# Reshaping a minibinder against an Enterobacteriaceae acetyltransferase

The starting design is an 82-residue minibinder set against an Enterobacteriaceae acetyltransferase, from the group that includes N-acetylases of ribosomal proteins. All structures and binding effects here are computed, not measured.

Target sequence: MHGIGEMAIYECEKPLEIIGFGGISVRPLEHEQTHNLGYRFATAAWGKGLATEFCQRMLDYAFDERQLGRITAVVRPNHLASQRVLLKAGLALRGQVADVANAAPSLFYALSIDEWHRHRQGMIRHPNSGLIGF

Starting design: MKSRIKIVFDFDDMRKRAKTRRDRRRFLFFLKRFRKFLKKLLKSSKNPEFPDVQAHASSNAKNLKAFLASLESEVEELEKEE

Computed backbone of the complex, before any changes:
Amino acid sequence: MHGIGEMAIYECEKPLEIIGFGGISVRPLEHEQTHNLGYRFATAAWGKGLATEFCQRMLDYAFDERQLGRITAVVRPNHLASQRVLLKAGLALRGQVADVANAAPSLFYALSIDEWHRHRQGMIRHPNSGLIGF
Amino acid sequence: MKSRIKIVFDFDDMRKRAKTRRDRRRFLFFLKRFRKFLKKLLKSSKNPEFPDVQAHASSNAKNLKAFLASLESEVEELEKEE
């Protein structure tokens, strides 16, 4: 029932070097419980597809093992790379949220379990394509 | 075939499962390495209030400095159990 707390992320080629952290937290939003995906990678780890892999594996866990109904994420409008990561992982832009004082609203993304299943049907047509799933 | 990342379960779960002296030493080693990572991340962060992707609203109430302080306290506590 609880959220998925902070997890450490390692690069397999450097198994003693932590490159990021992230997880899924449980939050109320306007009388509704939400499950929010978050991560933060060191800048040296950017541009390698690792954040996308992390998001995909967290979504697999959330939908497949935990049977959560929907995953949300919030990202700053000037963080274009993270926006692309969320899109590649299958989340869709749904709106905005004013969660940072004196700044432009953050972008609100979501993916439902039904949408996630439909995306997997496309991936199943190419089974055994590798560990990265796309 | 090969994943490029390894994901370790959350800190609370690791803490709960560290029952033996060996498990607690492994957890301490992990915390010290994560502490090093957080210190490096803090040095490289130009704007810590604008995270890449964050949990909705509650992540804004926590910052890397508070996380690091909590981690430092836990490392000290575990080292006393030596």

The binder's first strand and its flanking residues pair with the backbone of target E6, A8, Y10 and C12, turning binder I5 and I7 toward target F54. Helix 2 lays F34, F37 and L38 across the target's I18–F21 stretch, and helix 3 adds L64 and F67 against target F21. The long loop between these helices reaches target V74 and H79.

Each candidate is built on the incumbent, the best design so far, and compared with it.

## 1. F30→M, N60→M, L64→F

The variant with F30→M, N60→M and L64→F is predicted to bind far worse. Binder F30 originally rests on target A8 and binder L64 on target F21 and R40, while loop residue 60 has no steady partner. The variant cannot be placed reliably, so disturbed helix packing is only a guess.

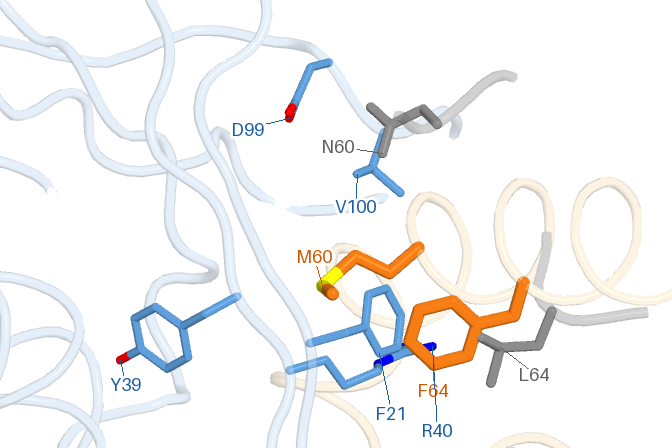
N60→M and L64→F, overlaid on the earlier pose near target F21, Y39 and R40, with old side chains gray, new ones orange and target residues blue. Here and below, any dashes link polar atoms that lie close in one sampled model; the text counts only contacts that most of the models share.

## 2. F11→Y, D52→S

Carrying F11→Y and D52→S, the binder forms a weaker predicted interaction than the incumbent. In helix 1, tyrosine keeps the backbone bond to target E6 but loses the packing against it. In the long loop, serine gives up the hydrogen bond to target H79. Either loss could matter.

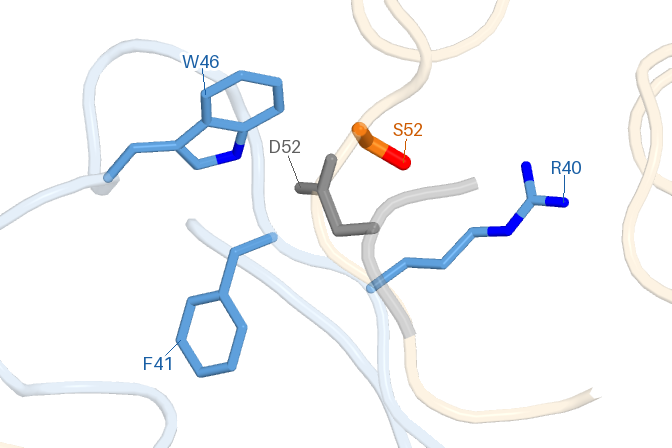
D52→S near target R40, F41 and W46, with the old binder overlaid on the new pose.

## 3. F9→Q, F30→L, F37→Y

For predicted binding, F9→Q, F30→L and F37→Y together are very harmful. Binder F9 only grazes the target, whereas F30 and F37 supply helix 2 packing. A hydroxyl may sit poorly on the largely nonpolar target I18–F21 surface, but there is no dependable pose to check.

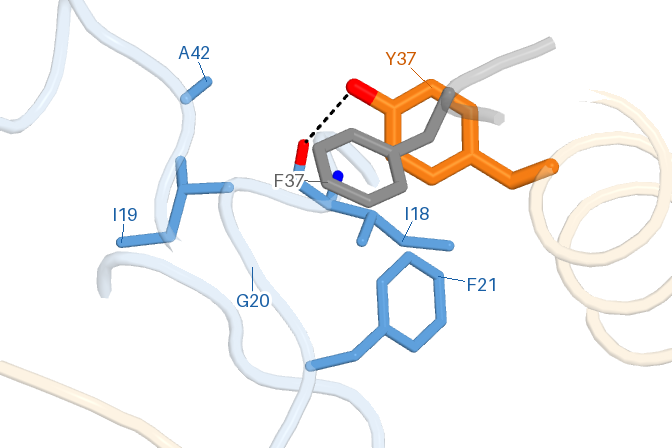
F37→Y beside target I18, I19, G20 and F21.

## 4. E49→W, S59→M

With E49→W and S59→M, computed affinity declines steeply. Neither loop position has a steady target contact beforehand, and the variant's placement is uncertain, so contacts do not explain the result.

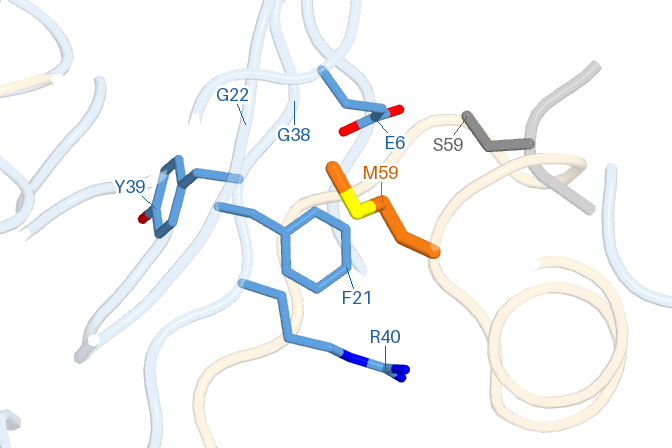
S59→M, overlaid on the earlier pose near target E6, F21 and R40.

## 5. D10→P, Q54→Y

In the calculation, D10→P with Q54→Y appears to boost binding. Position 10 trades its hydrogen bond and packing at target G5 for packing on target M7, and proline may also stiffen the approach to helix 1. Binder Y54 retains the backbone bond to target V74. Both substitutions carry forward, their contributions unresolved.

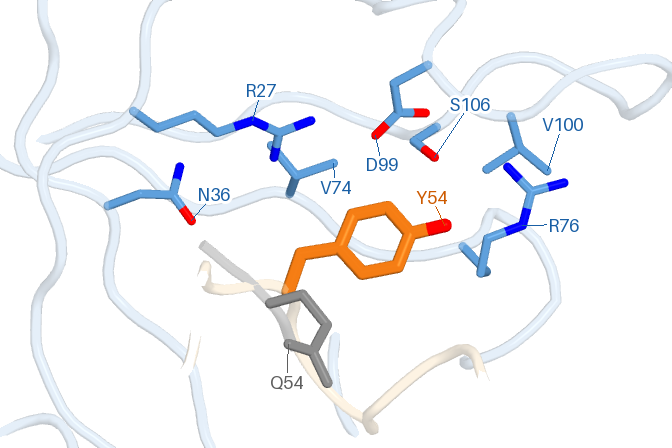
Q54→Y among target R27, V74, R76 and D99.

## 6. R4→K, V8→A, A55→V

The variant with R4→K, V8→A and A55→V is predicted to bind better. Lysine keeps the backbone pairing with target C12 but loses a salt bridge to target E53. Alanine stays paired with target A8 while leaving target Y10, and binder V55 finds no steady partner. These changes, mostly losses, do not explain the gain. All three join the incumbent.

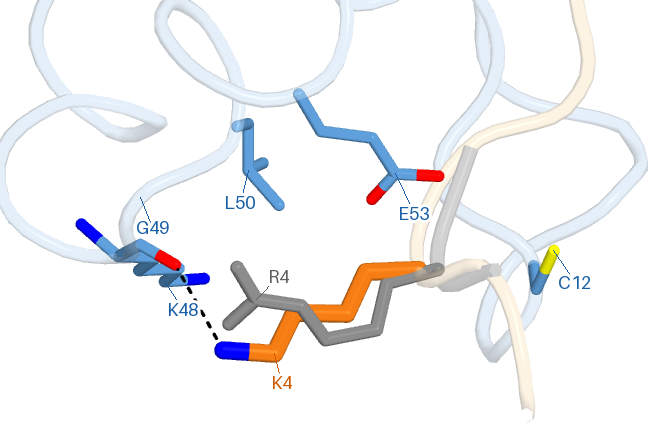
R4→K beside target C12, K48, L50 and E53.

## 7. K6→I, F11→Y, Y54→V

With K6→I, F11→Y and Y54→V, the modelled interaction is far weaker. In the incumbent, binder K6 pairs with target Y10, binder F11 covers target E6–A8, and binder Y54 now leans on target R27. No trustworthy pose emerges. Tyrosine at 11 has now appeared in two setbacks, though never alone.

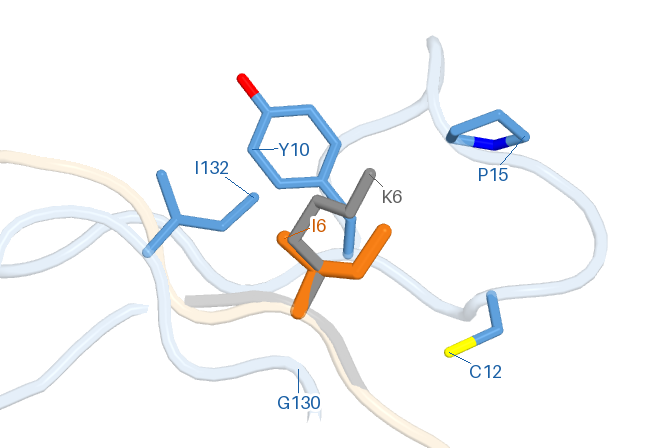
K6→I near target Y10, C12 and P15.

## 8. I5→V, I7→A, F67→I

Together, I5→V, I7→A and F67→I are very damaging to predicted binding. The two strand isoleucines normally fill a surface including target M7, I9, L50 and F54, while binder F67 touches target E6 and F21. Shrinking all three plausibly removes too much hydrophobic packing, although the variant's position is unresolved.

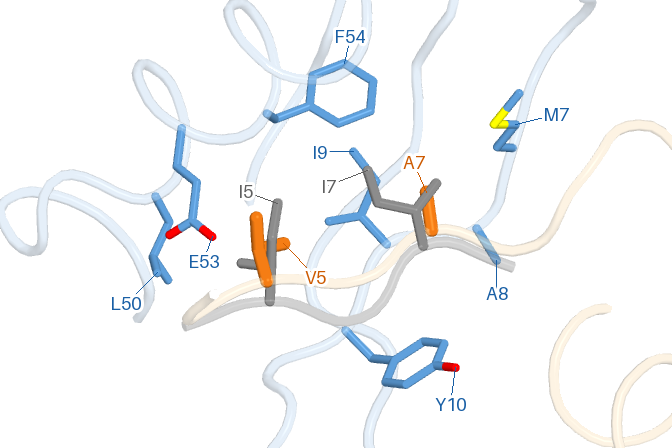
I5→V and I7→A facing target M7, I9, L50 and F54.

## 9. F37→L, V53→E

Predicted affinity falls far below the incumbent's with F37→L and V53→E. One removes a ring from target I18–F21, and the other puts a charge where valine rests on target R40. Without a reliable pose, neither can be singled out.

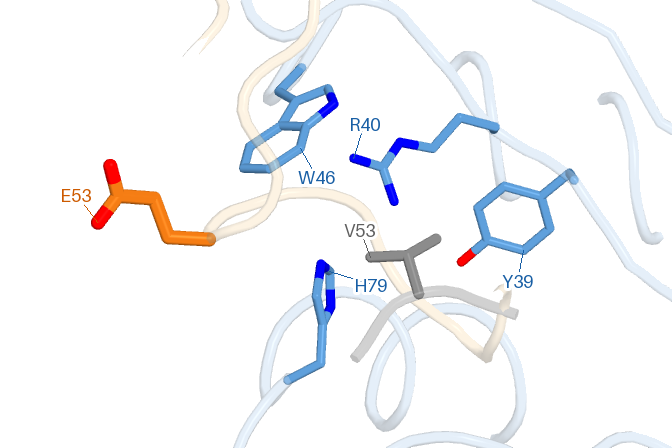
V53→E, overlaid on the earlier pose near target R40, W46 and H79.

## 10. F30→V, L41→D, H56→Q

By computation, F30→V, L41→D and H56→Q appear to compromise binding. Position 30 shifts from target A8 to I18, and position 56 leaves target S25. Aspartate gains a salt bridge with target R40, but binder L64 and F67 both come off target F21, which may outweigh it.

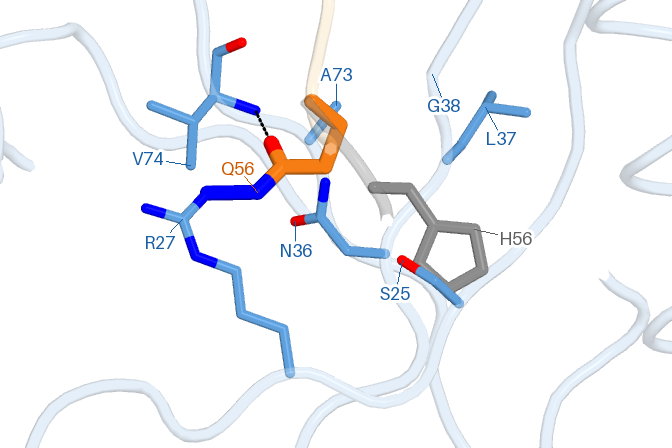
H56→Q near target S25, R27 and V74, with the old binder overlaid on the new pose.

## 11. F34→Y, F50→Y, H56→W

The variant with F34→Y, F50→Y and H56→W is expected to bind far worse. Position 34 loses target A8, position 50 remains unengaged, and position 56 moves from target S25 to G38. Binder F11 also loses target M7, and binder F67 loses target F21, suggesting that the added bulk unsettles packing elsewhere.

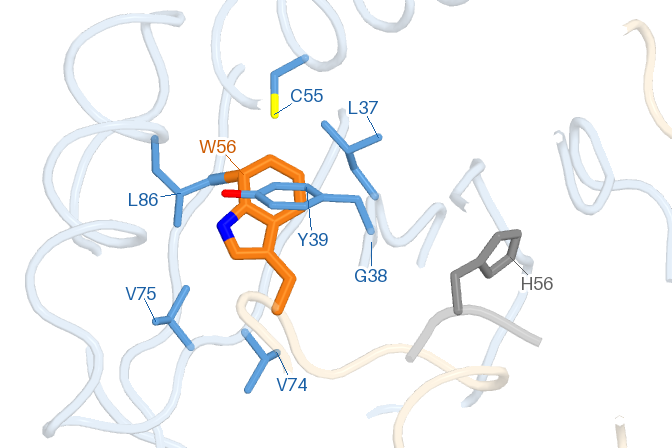
H56→W near target G38, Y39 and V74, with the old binder overlaid on the new pose.

## 12. F37→L, S44→E, V53→E

Carrying F37→L, S44→E and V53→E, the binder forms a stronger predicted interaction. Leucine keeps target I18–G20, and binder L41 picks up the contact it drops with target F21. Binder E53 now lies against target W46 and H79. On helix 2, E44 hydrogen-bonds to both backbone and side chain of target T43, where serine had no steady contact.

Only S44→E separates this from candidate 9, so it makes the difference in this background, probably through its longer reach. All three substitutions are kept.

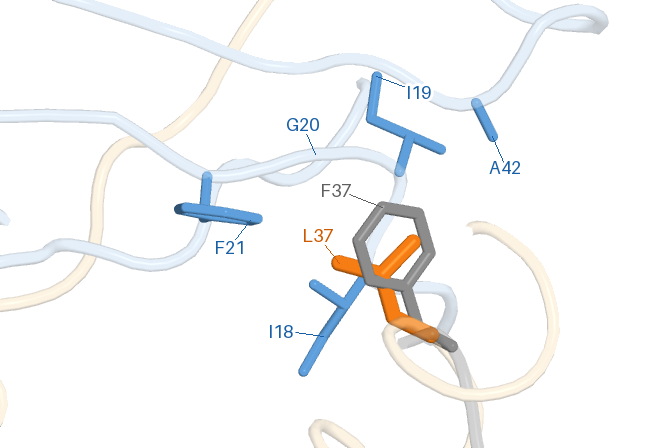
F37→L against target I18, I19, G20 and F21.

## 13. S3→K, A61→L

For predicted binding, S3→K with A61→L makes little difference. Lysine packs against target R57, which serine only brushes, but brings like charges together. Leucine at loop position 61 loses alanine's contact with target F21. Gains and costs may cancel, and the incumbent stays.

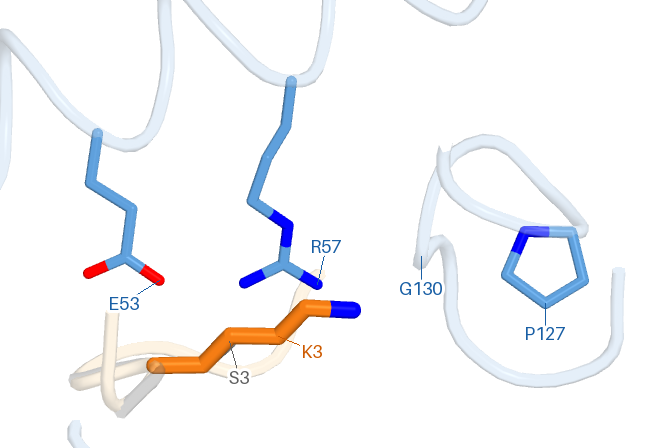
S3→K near target E53, R57 and P127.

## 14. A8→I, L37→F

Computed affinity declines with A8→I and L37→F. The larger side chains reach target Y10 and F21, respectively, but binder K6, F30 and K40 lose target C12, I18 and A42, in that order. The local gains seem to cost the surrounding fit.

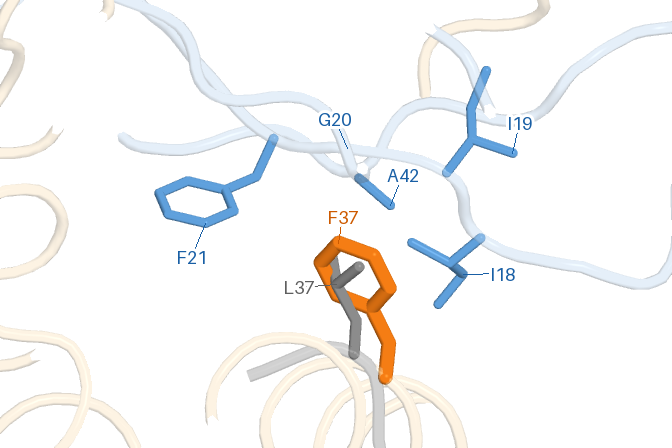
L37→F beside target I18, F21 and A42.

## 15. S3→K, F11→I, A57→P

In the model, S3→K, F11→I and A57→P appear to strengthen binding. Lysine again meets target R57. Isoleucine holds target E6 while releasing M7 and A8. Proline exchanges contacts at target S25 and G38 for packing on F21, and may steady the loop, where binder E53 gains a hydrogen bond to the backbone of target L80. Candidate 13 hints that lysine is not the main cause, without settling it. All three carry forward.

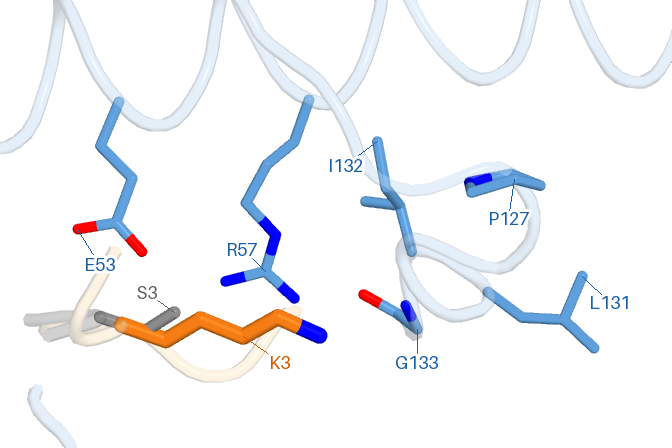
S3→K near target E53, R57 and L131.

## 16. P51→V, S59→A, A61→L

The variant with P51→V, S59→A and A61→L is predicted to bind worse. Valine swaps packing on target W46 for a backbone bond to target H79, position 59 stays free, and leucine again fails to keep target F21. Binder D52 loses its salt bridge to target R40, and binder E53 its bonds to target L80 and A81, suggesting a less well seated loop.

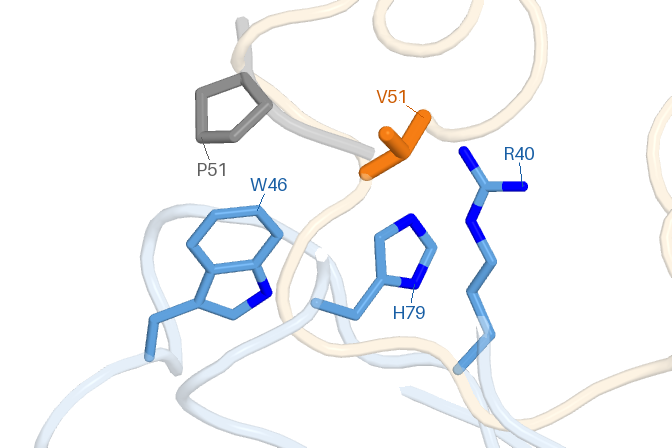
P51→V near target R40, W46 and H79, with the old binder overlaid on the new pose.

## 17. L41→V, E44→N, F67→Y

With L41→V, E44→N and F67→Y, the modelled interaction is weaker. Valine keeps target R40 but loses F21 and A42, and asparagine drops the hydrogen bonds to target T43. Both helix 2 replacements seem too short, and tyrosine's new bond to target E6 apparently cannot compensate.

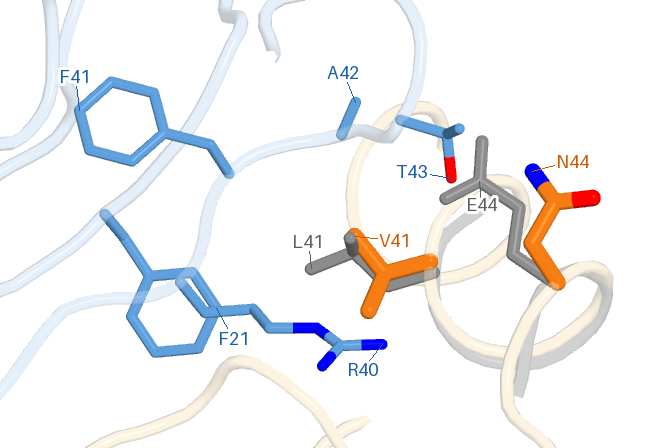
L41→V and E44→N beside target F21, R40, A42 and T43.

## What this target wants

Candidate 15 is the best design, predicted to bind far better than the start. It carries S3→K, R4→K, V8→A, D10→P, F11→I, F37→L, S44→E, V53→E, Q54→Y, A55→V and A57→P.

Final design: MKKKIKIAFPIDDMRKRAKTRRDRRRFLFFLKRFRKLLKKLLKESKNPEFPDEYVHPSSNAKNLKAFLASLESEVEELEKEE

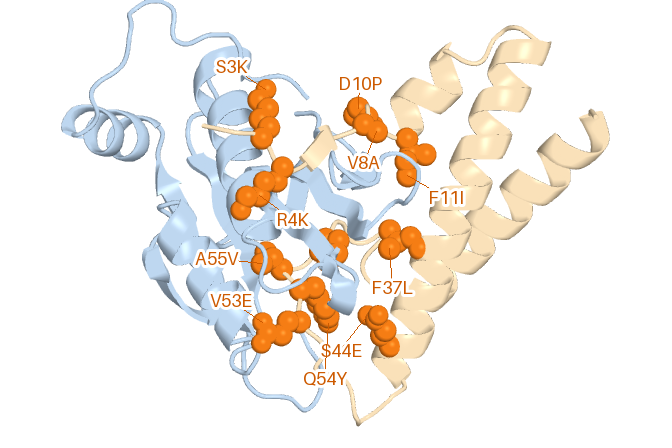
The final complex, with the target pale blue, the binder pale orange and side chains that differ from the start as orange spheres.

The predictions favor a binder strand paired along target E6–C12, with full-sized hydrophobic side chains at binder positions 5 and 7 against target F54. They also favor nonpolar cover over target I18–F21, supplied by binder F30, F34, L37, L38, L41, P57, A61, L64 and F67.

The best-supported polar choice is glutamate at binder 44, reaching target T43. In the long loop, the favored arrangement pairs binder D52 with target R40, bonds binder E53 to the backbone of target L80–S82, and seats binder V55 against target Y39, A73 and L86.

Because substitutions come in groups, the cautions are tentative. The predictions lean against shortening binder positions 5, 7, 41 or 44, replacing F30, and placing tyrosine at 11 or leucine at 61. They also disfavor new contacts that pull helix 3 off target F21.